Interviewer: The target is a bacterial iron-sulfur cluster repair di-iron protein.

Target sequence: MKKRATQTLEEEHHIIQKVVGVMAILVEDLDKGKKPEVGILRNLVEFMQVFADKCHHGKEESILFPLLESKGVPVNGCPLGILIHEHQNGRKLVAELGEATEAYVEGKPEGHNLLRTSLQGLVNLYPNHIWKEDYLLFPMTDKILNEEEQQDLVEKFELVERTIGLDVHHRFEQLAATLAEK

Starting minibinder: SKELERAQQELAFAYEAILWLQQGLKKNKSKNVRKIVKEQLAQAKVDYKATKAEVKRAAKRAQ

All structures and outcomes here are inferred from computer predictions, with nothing measured.

What's the verdict on E16L? The binder's E16, in helix 1, hydrogen-bonds to target N128.

Designer: Unfavourable, with weaker predicted binding. The variant has no reliable placement on the target. Leucine cannot make that side-chain hydrogen bond, which may explain the loss.

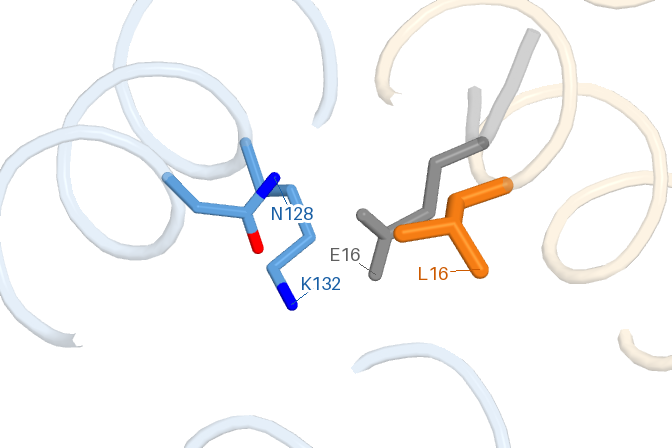
E16L near target N128 and K132, with the old side chain gray, the new one orange and target residues blue. Dashes in these pictures mark polar contacts in a single prediction; the text follows the consensus of the predictions, so the two can differ.

Interviewer: Binder V37, in helix 2, only grazes target M140. Could V37P boost binding?

Designer: No, it is predicted to reduce binding, and the modelled arrangement is uncertain. Proline lacks a backbone amide hydrogen and probably disrupts the helix.

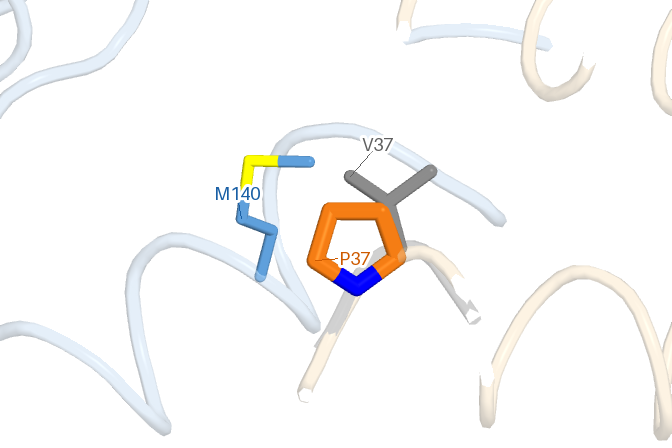
V37P superimposed on the earlier design's pose, beside target M140.

Interviewer: In the same helix, binder I36 rests against target M140, K143 and I144. Can I36S out-bind the working design?

Designer: No, it falls short in the prediction, with no dependable docking position. A small, polar serine presumably cannot cover that largely greasy patch.

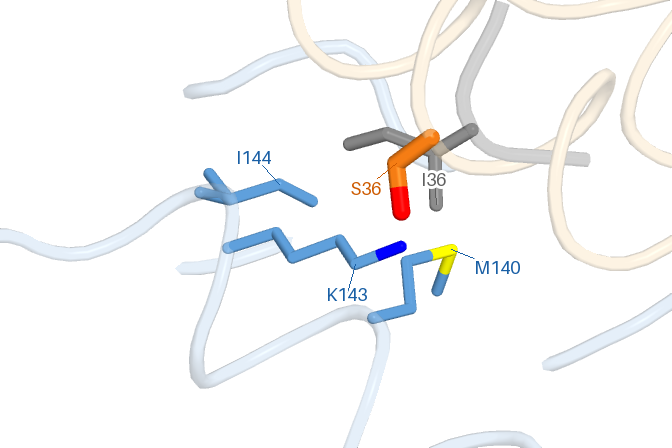
I36S with target M140, K143 and I144.

Interviewer: Back to binder V37 and its light touch on target M140. Would V37K be preferred over the working design?

Designer: No, the working design is expected to bind better. The variant's placement is too uncertain to read contacts, but a charge may be unwelcome beside methionine.

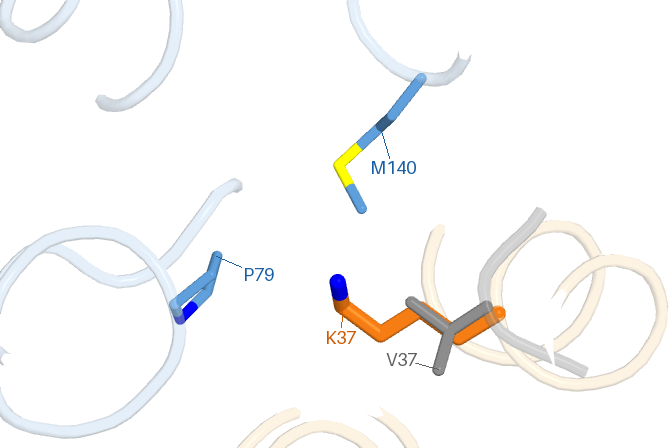
V37K overlaid on the earlier design's pose, with target P79 and M140.

Interviewer: Binder W20, in helix 1, lies against target C78, P79, L83, K132 and L136. True or false: W20M strengthens binding.

Designer: True, predicted binding improves, and W20M enters the working design. Methionine meets target C78, I82 and K132. A slimmer, flexible nonpolar chain may fit this surface more comfortably than a rigid double ring.

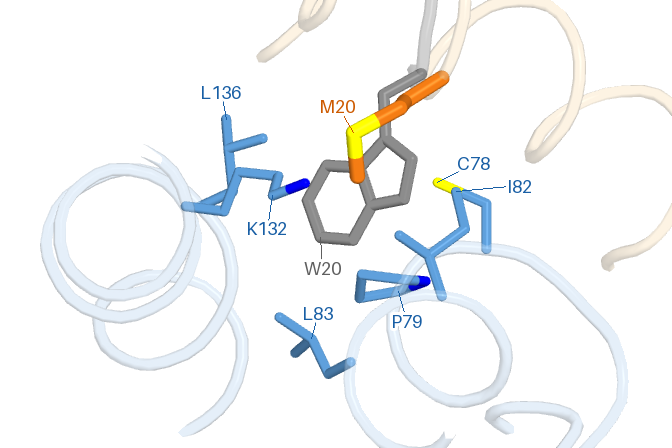
W20M among target C78, P79, I82, L83, K132 and L136.

Interviewer: Binder Q40, in helix 2, hydrogen-bonds to the backbone of target L136. How would Q40L change engagement?

Designer: It leaves modelled engagement about the same, so Q40 stays. Leucine contacts target M140 and K143, while binder M20 and L21 settle against target L136. The added packing may offset the lost hydrogen bond.

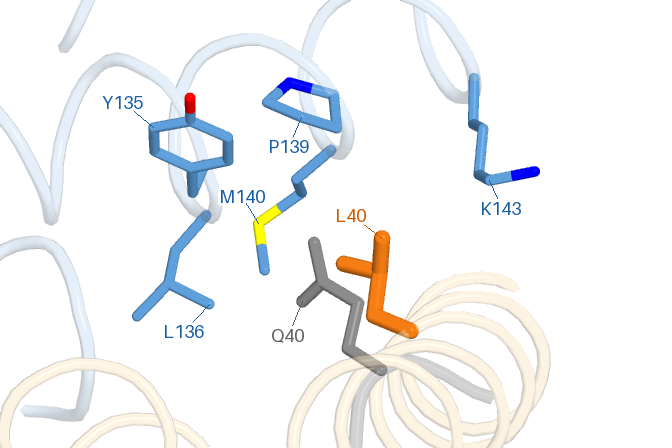
Q40L with target Y135, L136, P139, M140 and K143.

Interviewer: Binder L21, in helix 1, just brushes target C78 and L136. What's the verdict on L21M?

Designer: Unfavourable: computed binding weakens. Methionine leans on target L136, binder S30 reaches target G72, and binder D47 hydrogen-bonds to target Y135. Those gains don't explain the decline.

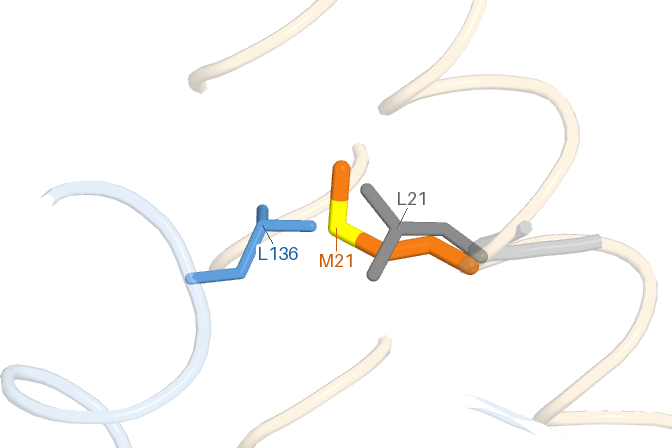
L21M beside target L136.

Interviewer: Binder V33, in helix 2, sits against the target's loop residues G72 and V73. Could V33P boost binding?

Designer: No, predicted binding drops sharply. Proline touches the same residues, so the cause may lie in the binder's backbone, with proline straining this part of the helix.

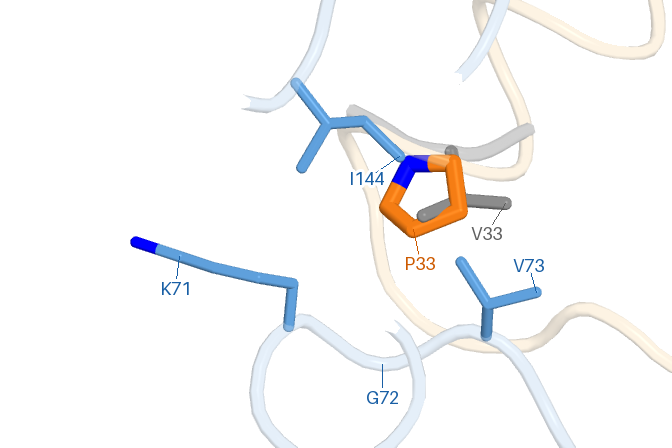
V33P with target K71, G72, V73 and I144.

Interviewer: Binder M20 contacts target C78, I82 and K132. Can M20R out-bind the working design?

Designer: No, it is predicted to fall far short, and no trustworthy bound arrangement emerges. Arginine would bring a positive charge to a mostly nonpolar patch beside target K132, probably a poor match on both counts.

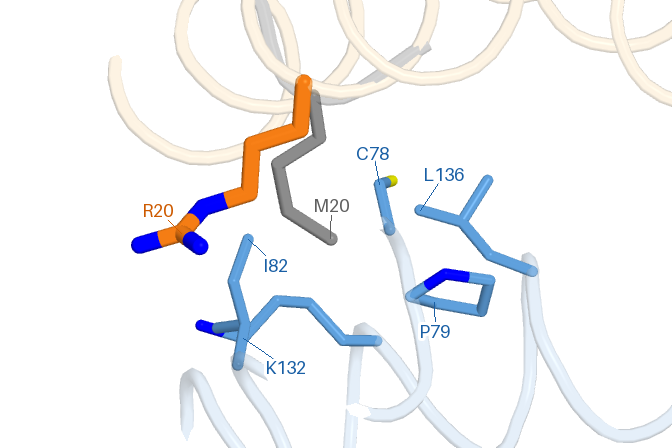
M20R placed on the earlier design's pose, with target C78, P79, I82, K132 and L136.

Interviewer: Binder F13, in helix 1, presses against target P127, N128 and W131. Would F13N be preferred over the working design?

Designer: Yes, it is expected to bind far better, and the replacement is carried forward. Asparagine hydrogen-bonds to target N128 and still touches W131. Binder E16, A17 and M20 gain contacts with target K132, Y135 and L136 respectively, though M20 leaves target C78. A compact polar group seems to suit this spot and may let the helix sit better.

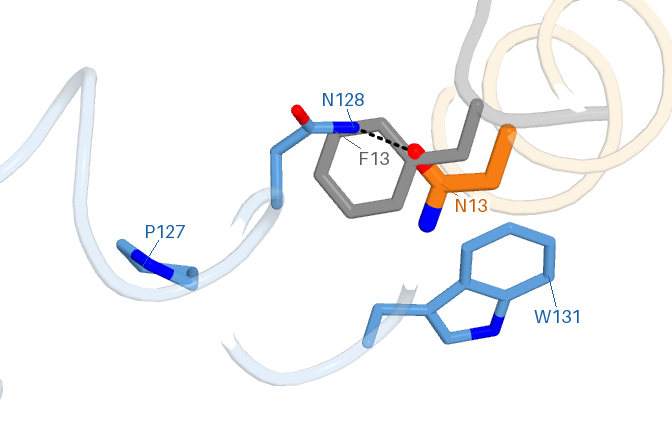
F13N with target P127, N128 and W131.

Interviewer: Binder M20 now touches target P79, I82, K132 and L136. True or false: M20V strengthens binding.

Designer: False; predicted binding is essentially unchanged, so M20 stays. Valine keeps target P79, I82 and L136, while binder A17 loses target L136. The patch apparently accepts more than one modestly sized nonpolar side chain.

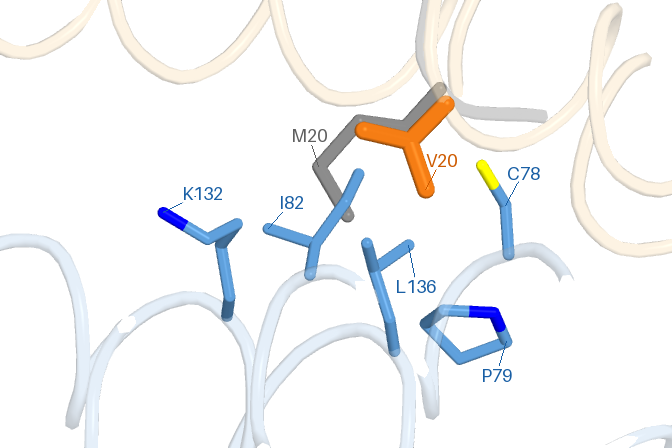
M20V among target C78, P79, I82, K132 and L136.

Interviewer: Binder Q40 still hydrogen-bonds to the target's L136 backbone. How would Q40F change engagement?

Designer: It weakens modelled engagement. Phenylalanine lies against target P139, M140 and K143, and binder N28 gains a hydrogen bond to the target's G72 backbone. However, binder E39 loses its salt bridge to target K143, and binder A17 and L21 part from target Y135 and L136 respectively. Since leucine is tolerated in the earlier round, the ring's bulk may be the trouble.

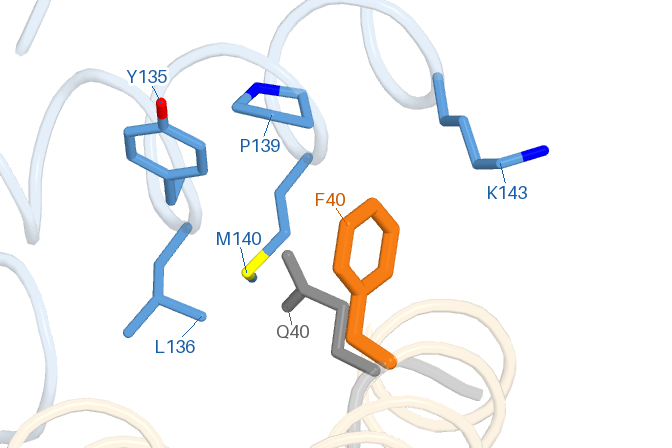
Q40F with target Y135, L136, P139, M140 and K143.

Interviewer: Binder D47, in helix 2, both touches and hydrogen-bonds to target Y135. What's the verdict on D47Y?

Designer: Very unfavourable, with much weaker predicted binding. Tyrosine meets target W131 instead, and binder E10 gains a hydrogen bond to that tryptophan. Binder A17 loses target Y135, while binder M20 and L21 lose target L136. Giving up the aspartate's bond probably loosens the surrounding packing.

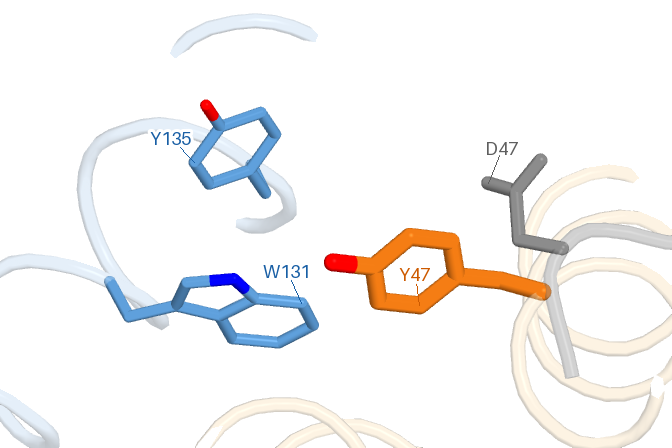
D47Y with target W131 and Y135.

Interviewer: Could D47E, at that same partner of target Y135, boost binding?

Designer: No, it is expected to reduce binding greatly. Glutamate makes no lasting target contact, and binder A17 and L21 lose target Y135 and L136 respectively. The charge is unchanged, which suggests that aspartate's shorter reach is what matters.

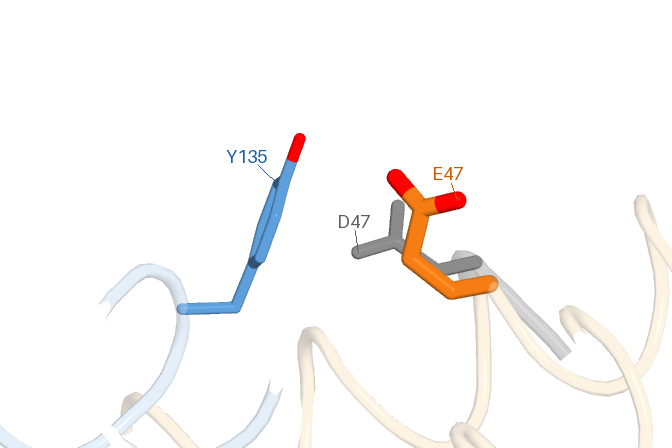
D47E beside target Y135.

Interviewer: Binder K27, in helix 1, rests on the target's loop residue G77. Can K27L out-bind the working design?

Designer: No, the prediction is roughly a tie, so K27 stays. Leucine touches the same glycine, suggesting that this contact needs no charge.

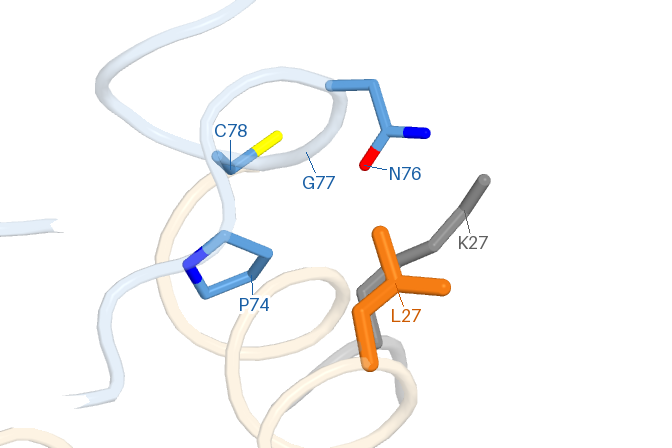
K27L with target P74, N76, G77 and C78.

Interviewer: Binder A14, in helix 1, scarcely reaches target W131. Would A14V be preferred over the working design?

Designer: Yes, it is predicted to bind better, and it is kept. Valine nestles against target W131, binder E10 touches and hydrogen-bonds to the same residue, and binder M20 regains target C78. The extra methyl groups probably fill space beside the ring.

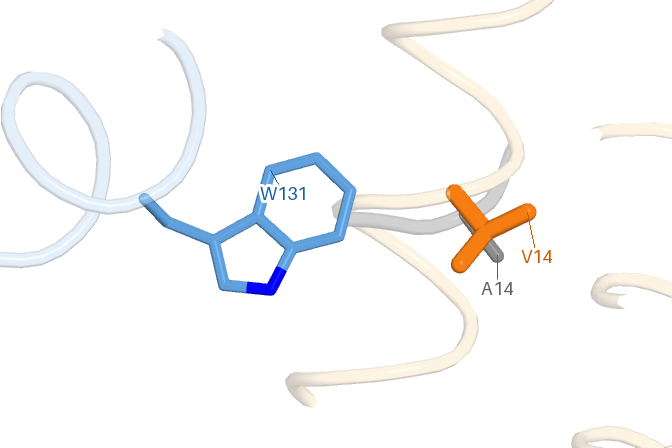
A14V beside target W131.

Interviewer: Which design comes out best overall?

Designer: The one carrying F13N+A14V+W20M. It is predicted to bind far better than the start, with a confidently modelled interface.

Its sequence: SKELERAQQELANVYEAILMLQQGLKKNKSKNVRKIVKEQLAQAKVDYKATKAEVKRAAKRAQ

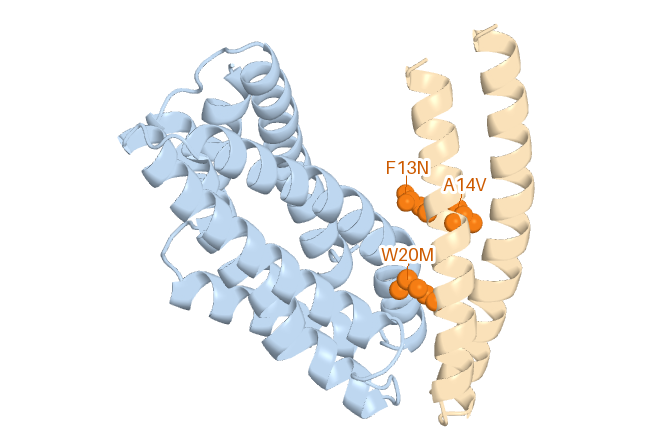
The whole final complex, with the target pale blue, the binder pale orange and the side chains of F13N+A14V+W20M as orange spheres.

Interviewer: What does this target want from a binder?

Designer: On binder helix 1, the predictions favour hydrogen-bonding partners for target N128, supplied by N13 and E16. The latter also forms a salt bridge with target K132, although it sits near the like-charged target E86. They favour valine at binder position 14 against target W131, and a modest nonpolar side chain at 20, methionine or valine, against target P79, I82 and L136.

On binder helix 2, they favour hydrophobic I36 against target M140 and I144, glutamine or leucine at 40, and the short D47 for bonding to target Y135.

Within the binder, they argue against proline at 33 or 37, positive charge at 20 or 37, large rings at 13, 20, 40 or 47, and even the mild-looking L21M and D47E.